The target was 3-hydroxyacyl-[acyl-carrier-protein] dehydratase from Bacillota.

Target sequence: MTETGRVIGFTELKEKYLPQRYPLLLLDRVTGFVPNEWIEATKAVTGNSPELVGHFPERAILPGSALMQSFSQLGIVFFKITNGALAEDEITVVSSFKIRLTTPIPPGEILTLRLEARRFSRGVGVFRGHCGMNGKIVAHASLTIAKAKLDSFVGIPW

Starting minibinder sequence: MIRPKITKDQLEDVLYIALQAFKDTFPLDPGKFELELTLQPSDEKAYDEDGKELEHFDVPGRIIYIDDDGNEVTKEGTALFELQ

Computed backbone of the complex, before any changes:
């Protein structure tokens, strides 16, 4: 069951891949992927988004926490595409996250998020990637996603 | 130390929840920064009001940014999560 290269729209992301809901679902569309290798997605940053409330009345910029969540959600989708659906007693956990943001992101931009696999097993994915804005890289990220049992921490790699 | 309580289904958002718990000590909004968060086991045991041992873990975090005066600043913190 290979889903190489197709678009995954917002409704499918919400229904099949991500448990988060408004206002914490922070990814708009997957634009392409190769399982076990890479995934790309877009996120539109709008001035009327709840993530910008109070940030800042005099200078609107996307909070770093929102970008972190968007990368984490893309990682979860990438994990599920590569390894298949979770069992009912399983969840994904982002067990580590590192990001370096070099340029403020204002509303009106469309971001391109890309993750590439550095290591991928049945229970753990280690990903690196970047965020593009207007043809320039504005952030670099790395994260580890683990599959864990809902009833314990036994599956989390410490 | 900040002590958020979460349910097991919130584990997928645990690093986001940790970052929100740090909002008063980590400037989430400098526009340029380096941030690292890691889920790890806690060094100490936790108990509820009845003395029953709780499942728990730590999220240490570290942010590096340039402040308004041009100085590089490092901030660190740890959130202790209790599972319900």
């Amino acid at each position: 069951m290979t889903e190489t290269g197709r678009v995954i729209g917002f409704t499918e992301l919400k229904e099949k891949y991500l448990p988060q809901r408004y206002p914490l679902l922070l990814l708009d569309r997957v634009t392409g992927f190769v399982p076990n290798e890479w995934i790309e997605a877009t996120k539109a940053v709008t001035g009327n988004s709840p993530e910008l409330v109070g940030h800042f009345p005099e200078r609107a910029i996307l909070p770093g926490s929102a970008l972190m969540q968007s990368f984490s959600q893309l990682g979860i989708v990438f994990f599920k595409i590569t390894n298949g659906a979770l069992a009912e007693d399983e969840i994904t956990v982002v067990s580590s996250f590192k990001i370096r943001l070099t340029t403020p992101i204002p509303p009106g931009e469309i971001l391109t998020l890309r993750l590439e696999a550095r290591r991928f097993s049945r229970g753990v994915g280690v990903f690196r990637g970047h965020c593009g804005m207007n043809g320039k890289i504005v952030a670099h990220a790395s994260l580890t996603i683990a599959k864990a049992k809902l009833d314990s921490f036994v599956g989390i790699p410490w | 130390m900040i002590r958020p309580k979460i349910t097991k289904d919130q584990l997928e958002d645990v690093l986001y929840i940790a970052l929100q718990a740090f909002k008063d000590t980590f400037p989430l909004d400098p526009g340029k920064f380096e941030l690292e968060l890691t889920l790890q086991p806690s060094d100490e045991k936790a108990y509820d009001e009845d003395g029953k041992e709780l499942e728990h873990f730590d999220v240490p975090g570290r942010i590096i940014y340039i402040d308004d005066d041009g100085n590089e600043v490092t901030k660190e913190g740890t959130a202790l999560f209790e599972l319900q």

All structures and effects described here were predicted by computation, and none was measured.

## Variant 1: helix and strands

Leu15Ile/Lys32Glu/Glu34Gln/Phe57Leu was a far poorer predicted binder than the starting design, which remained the current lead. The binder's Leu15 had rested on target Val94 and Ser96, Phe57 on target Phe153, and Glu34 had formed a salt bridge with target Lys98. Neutral glutamine cannot keep that charge pairing, but the variant could not be placed reliably, leaving the cause open.

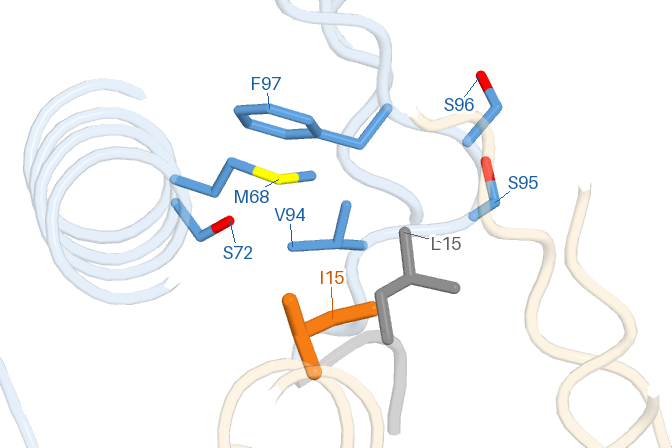
Leu15Ile near target Val94 and Ser96, with the old side chain gray, the new one orange and target residues blue. The close-ups each come from a single predicted structure, whose polar contacts are dashed; the text counts only contacts that most of the models share.

## Variant 2: two loops

Glu12Pro/Leu39Ile increased predicted affinity and became the current lead. Pro12 gave up glutamate's hydrogen bonds to target Thr92 but still lay against target Pro19 and Ile91, nonpolar neighbors that plausibly suit its ring. Ile39 kept the backbone hydrogen bond to target Ser95 and the packing on Trp158, while losing Ile156. Either mutation could have supplied the gain.

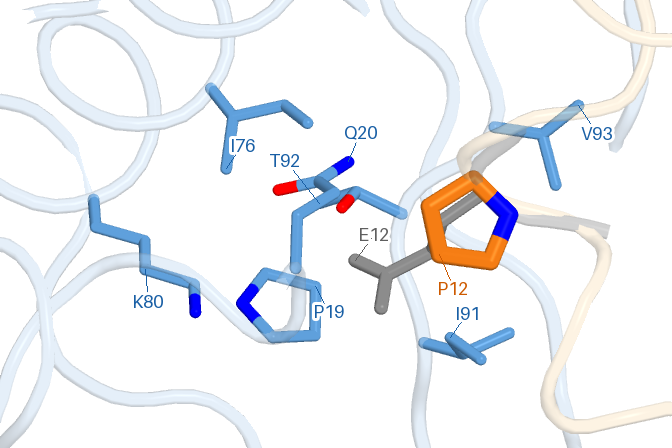
Glu12Pro beside target Pro19, Ile91 and Thr92.

## Variant 3: hydrophobic shapes

Asp9Leu/Leu15Val/Leu28Trp/Phe33Ile was predicted to be severely damaging, and no dependable complex emerged. In the current lead, Leu15 reached target Met68, Val94, Ser96 and Phe97, Leu28 met target Phe56, and Phe33 covered target Gly64 and Leu101. The replacements were also hydrophobic, so shape may have mattered more than polarity.

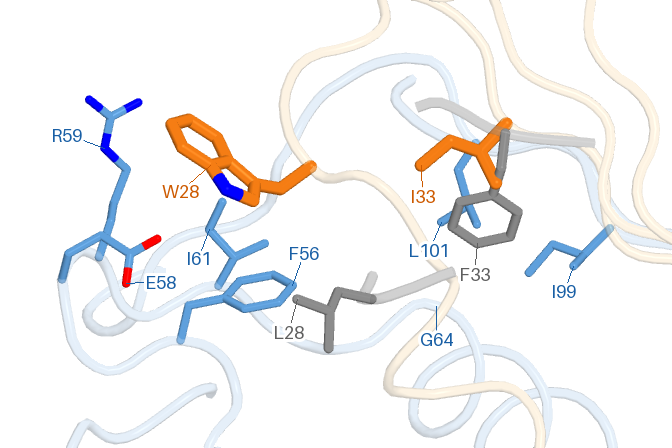
Phe33Ile and Leu28Trp near target Phe56, Gly64 and Leu101.

## Variant 4: alanines and charges

With Asp9Ala/Pro12Ala/Glu34Asp/Glu55Lys, predicted affinity decreased sharply. Ala12 only grazed the target where proline had packed, and the shorter Asp34 switched its salt bridge from target Lys98 to Arg100. Lys55 gained a hydrogen bond to the backbone of target Asp151, which evidently did not offset the other changes.

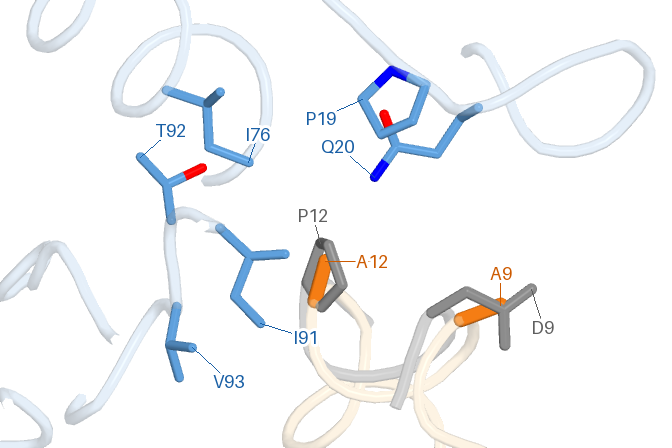
Pro12Ala and Asp9Ala near target Pro19 and Ile91.

## Variant 5: both ends of a strand

Phe33Met/Ile39Glu was expected to hurt greatly and had no credible binding pose. These positions lay at opposite ends of the binder segment that paired, backbone to backbone, with target Ser95 to Leu101. Methionine removed a flat ring at one end, and glutamate put a charge where isoleucine had met target Trp158. Either might have loosened the pairing.

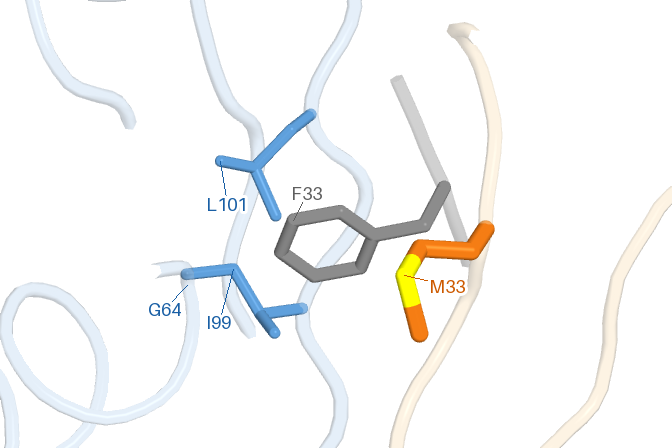
Phe33Met beside target Gly64, Ile99 and Leu101.

## Variant 6: added aromatic rings

Leu11Phe/Asp29Glu/Glu34Tyr/Glu36Tyr lowered predicted affinity steeply, leaving the binder's placement uncertain. Leu11 had nestled among target Ile91, Val93 and Phe153, where a rigid ring might fit badly. The tyrosines also removed both acidic side chains that had touched the positively charged target Lys98.

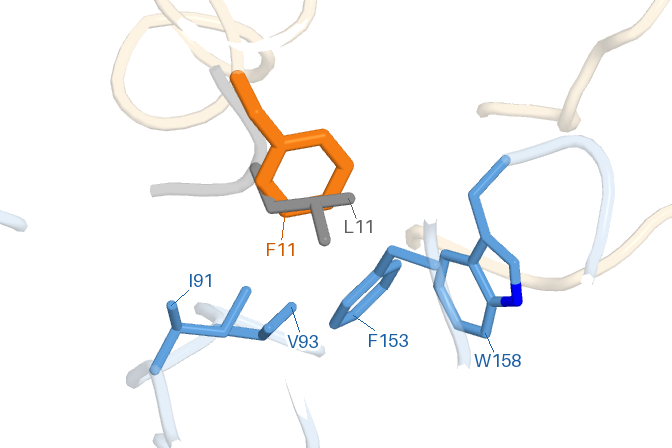
Leu11Phe among target Ile91, Val93 and Phe153.

## Variant 7: two amides

Asp9Asn/Leu37Gln made a much poorer predicted binder. Position 9 stayed at the fringe of the interface. Gln37 preserved the backbone hydrogen bond to target Phe97 but lost leucine's packing on target Met68. This suggested that the site wanted a nonpolar side chain as well as strand pairing, although Asp9Asn may have contributed.

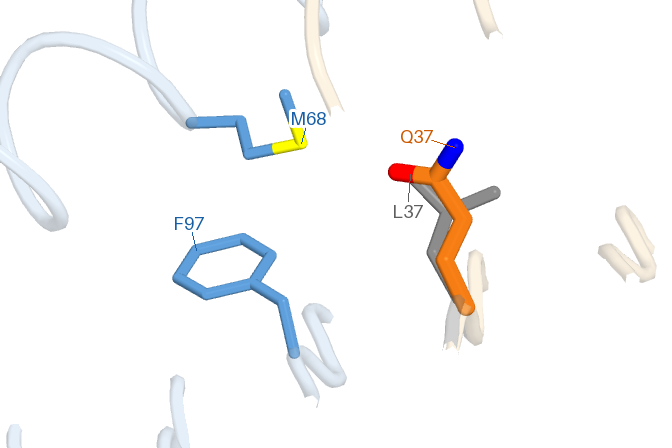
Leu37Gln beside target Met68 and Phe97.

## Variant 8: moving a glycine

Asp9Ala/Gly31Asp/Leu37Gly/Ile39Leu was predicted to be highly damaging, with no trustworthy pose. Glycine at binder position 37 left no side chain to meet target Met68, and generally favors strands poorly. Gly31Asp added bulk and charge to a loop skirting target Thr103 and Pro104. Both were plausible liabilities.

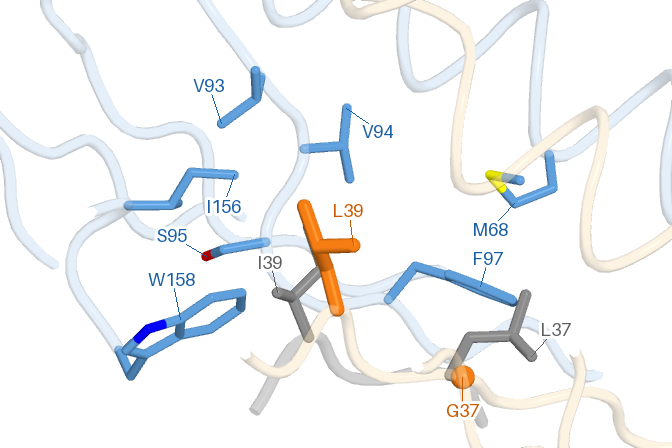
Ile39Leu and Leu37Gly near target Met68, Phe97 and Trp158.

## Variant 9: helix, loop and strand

Leu19Val/Leu28Ile/Asp29Tyr/Phe33Leu was expected to hurt. Val19 and Ile28 kept their predecessors' contacts, but Tyr29 lost aspartate's packing against target His55, Phe56 and Ile61. Leu33 held on to target Leu101 while losing Gly64. Because glycine leaves its backbone exposed, a flat ring may cover it better than leucine can.

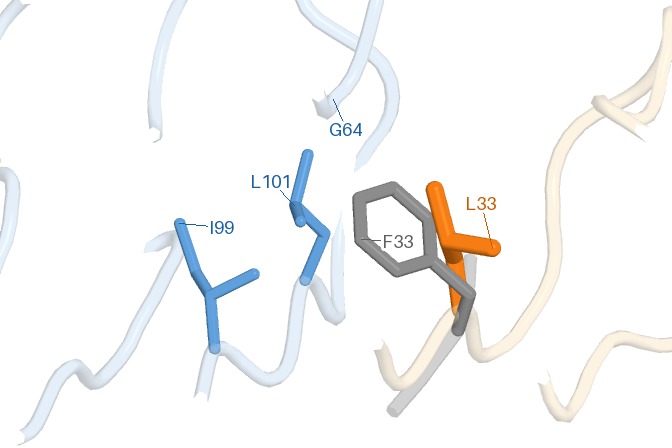
Phe33Leu beside target Gly64 and Leu101.

## Variant 10: rings along the strand

For Leu35Trp/Ile39His, predicted affinity fell drastically and the binding mode was unresolved. The binder's Leu35 had both packed on and hydrogen-bonded to target Ile99, so a much larger indole might have pushed the backbones apart. His39 brought a polar ring to the position that had faced target Trp158.

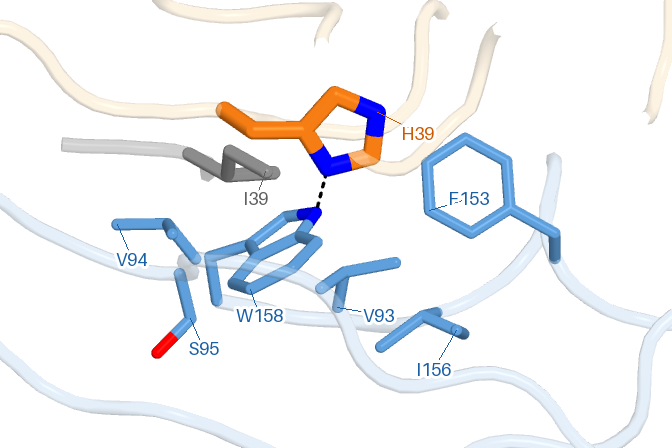
Ile39His near target Ser95 and Trp158.

## Variant 11: polar contacts and methionines

Leu11Met/Asp13Gly/Glu34Ser/Leu35Met was a far poorer predicted binder. Both methionines reproduced the leucine contacts. Gly13, however, lost aspartate's hydrogen bonds to target Gln20 and Gln69, and Ser34 lost the salt bridge to target Lys98. The binder's Pro12 also slipped off target Pro19 and Ile91. The missing polar anchors were the likelier cause.

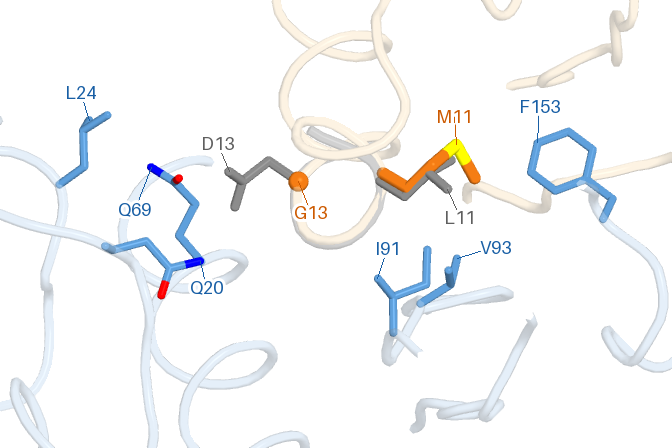
Leu11Met and Asp13Gly near target Gln20, Gln69, Ile91 and Phe153.

## Variant 12: conservative exchanges

Asp13Glu/Leu28Phe/Leu37Met/Phe57Leu was expected to hurt badly. Met37 and Leu57 retained their partners, but the longer Glu13 bonded only to target Gln20, and Phe28 no longer rested on target Phe56. The binder's Pro12 again lost its packing. Keeping the charge at position 13 may not have been enough without aspartate's length.

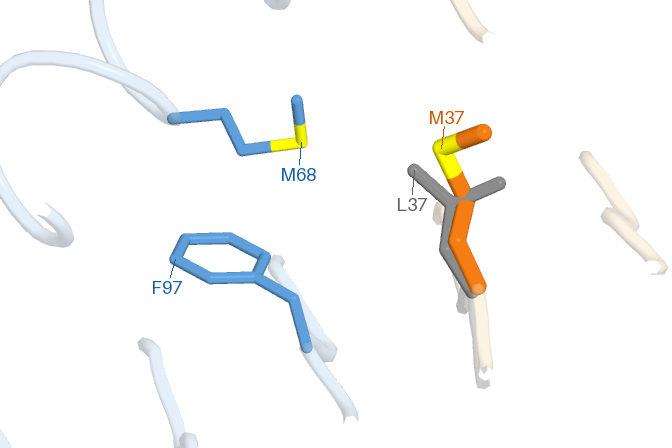
Leu37Met beside target Met68 and Phe97.

## Variant 13: aspartates to methionines

Asp9Met/Asp29Met caused a large decrease in predicted affinity. Met9 gained packing on target Leu150, whereas Met29 merely brushed target Phe56 and left His55 and Ile61. A short, polar aspartate may have suited this binder loop better than a long, flexible chain, though the two mutations were not separated.

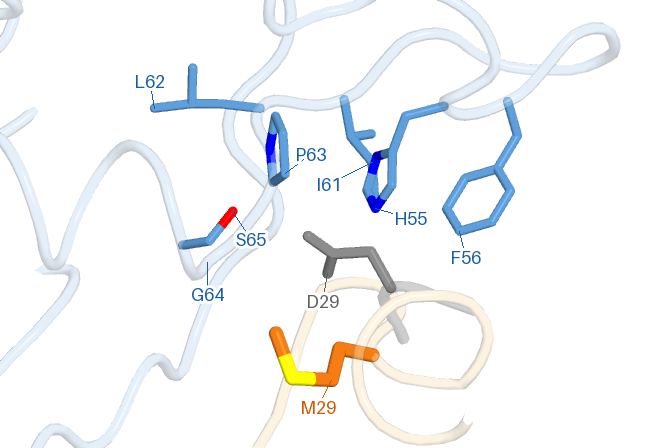
Asp29Met near target His55, Phe56 and Ile61.

## Variant 14: positions 12 and 29

Pro12Glu/Asp29Met was predicted to be strongly damaging and could not be positioned with confidence. It undid the binder's proline beside target Pro19 and Ile91. Since Asp29Met had already appeared in a much weaker predicted binder, this result could not establish the proline's value.

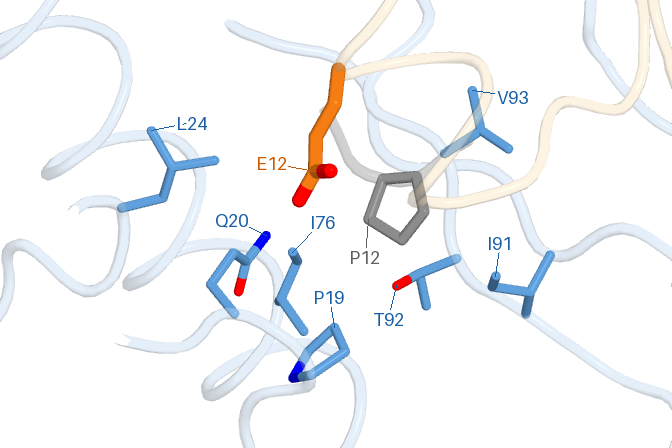
Pro12Glu, laid onto the earlier design's pose, near target Pro19, Ile91 and Thr92.

## Variant 15: positions 33 and 41

Phe33Lys/Pro41Leu gave a far poorer predicted binder with no reliable pose. Lysine introduced a charge where the binder's ring had covered target Gly64 and Leu101, and Leu41 replaced a rigid proline that had leaned on target Trp158. Packing could have suffered at either site.

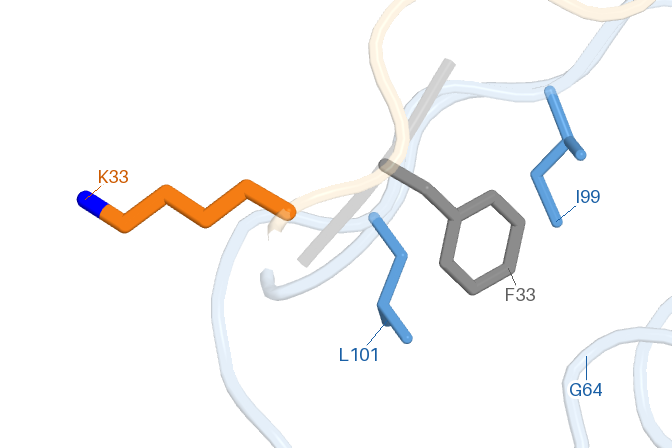
Phe33Lys, laid onto the earlier design's pose, beside target Gly64 and Leu101.

## Variant 16: a larger ring

Predicted affinity under Phe33Trp/Glu55Asp decreased. Trp33 kept phenylalanine's contacts and added target Ile99, while Asp55 lost an already marginal touch on the target. Elsewhere, the binder's Leu11 left target Val93 and Asp29 left target Ile61. The larger ring may have shifted the fit, but the contacts gave no clear explanation.

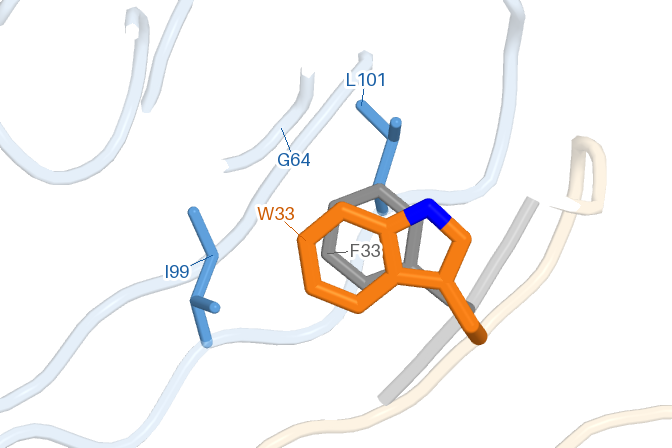
Phe33Trp beside target Gly64, Ile99 and Leu101.

## Variant 17: scattered positions

Pro4Val/Leu11Met/Pro30Ile/Gln40Glu was predicted to be advantageous and became the current lead. Met11 retained target Ile91, Val93 and Phe153, Val4 made no lasting contact, and Ile30 and Glu40 touched the target only lightly. Two backbone hydrogen bonds appeared, from binder Leu28 to target Gly64 and from binder Gly31 to target Thr103. Removing Pro30 may have freed the loop to form them, although no variant tested that mutation alone.

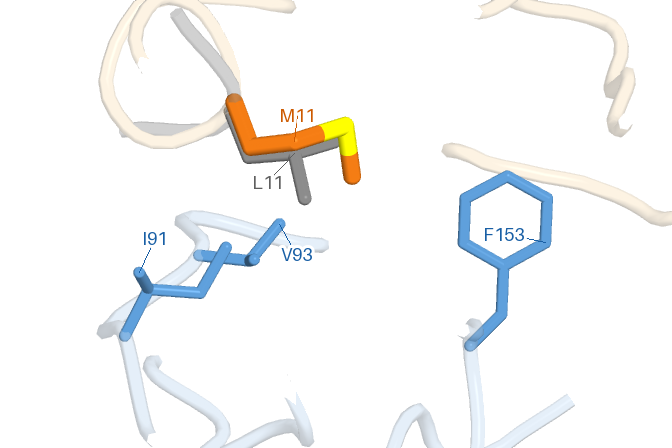
Leu11Met among target Ile91, Val93 and Phe153.

## What the predictions favor

Variant 17 was the best design overall and a far better predicted binder than the start, carrying Pro4Val/Leu11Met/Glu12Pro/Pro30Ile/Leu39Ile/Gln40Glu.

Final sequence: MIRVKITKDQMPDVLYIALQAFKDTFPLDIGKFELELTIEPSDEKAYDEDGKELEHFDVPGRIIYIDDDGNEVTKEGTALFELQ

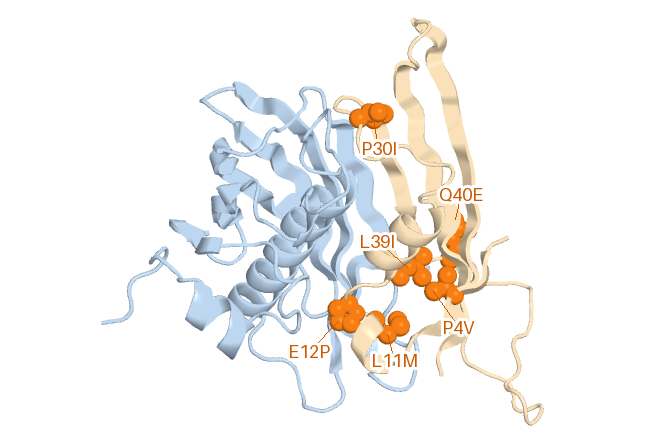
The final complex, with the target pale blue, the binder pale orange and side chains that differ from the start as orange spheres.

Mutations always came in groups, so preferences at single positions remain inferences. The predictions favored a binder strand whose residues 33, 35, 37 and 39 hydrogen-bonded through their backbone to target Leu101, Ile99, Phe97 and Ser95. Its preferred side chains were nonpolar and closely sized: Phe33 over target Gly64, Leu35 on target Ile99, Leu37 on target Met68 and Ile39 on target Trp158. Between them, Glu34 supplied an acid for target Lys98.

Beyond the strand, the favored binder placed methionine or leucine at position 11 against target Ile91, Val93 and Phe153, Pro12 against target Pro19, and the short, acidic Asp13 between target Gln20 and Gln69. Its helix presented Leu15 and Leu19 to target Met68 and Tyr16 to target Leu24, while the loop at 28 to 31 made backbone bonds to target Gly64 and Thr103.

The predictions disfavored variants that put polar groups or extra bulk on the strand's packing face, or that replaced the binder's Asp13, Asp29, Phe33 or Glu34, even with similar residues.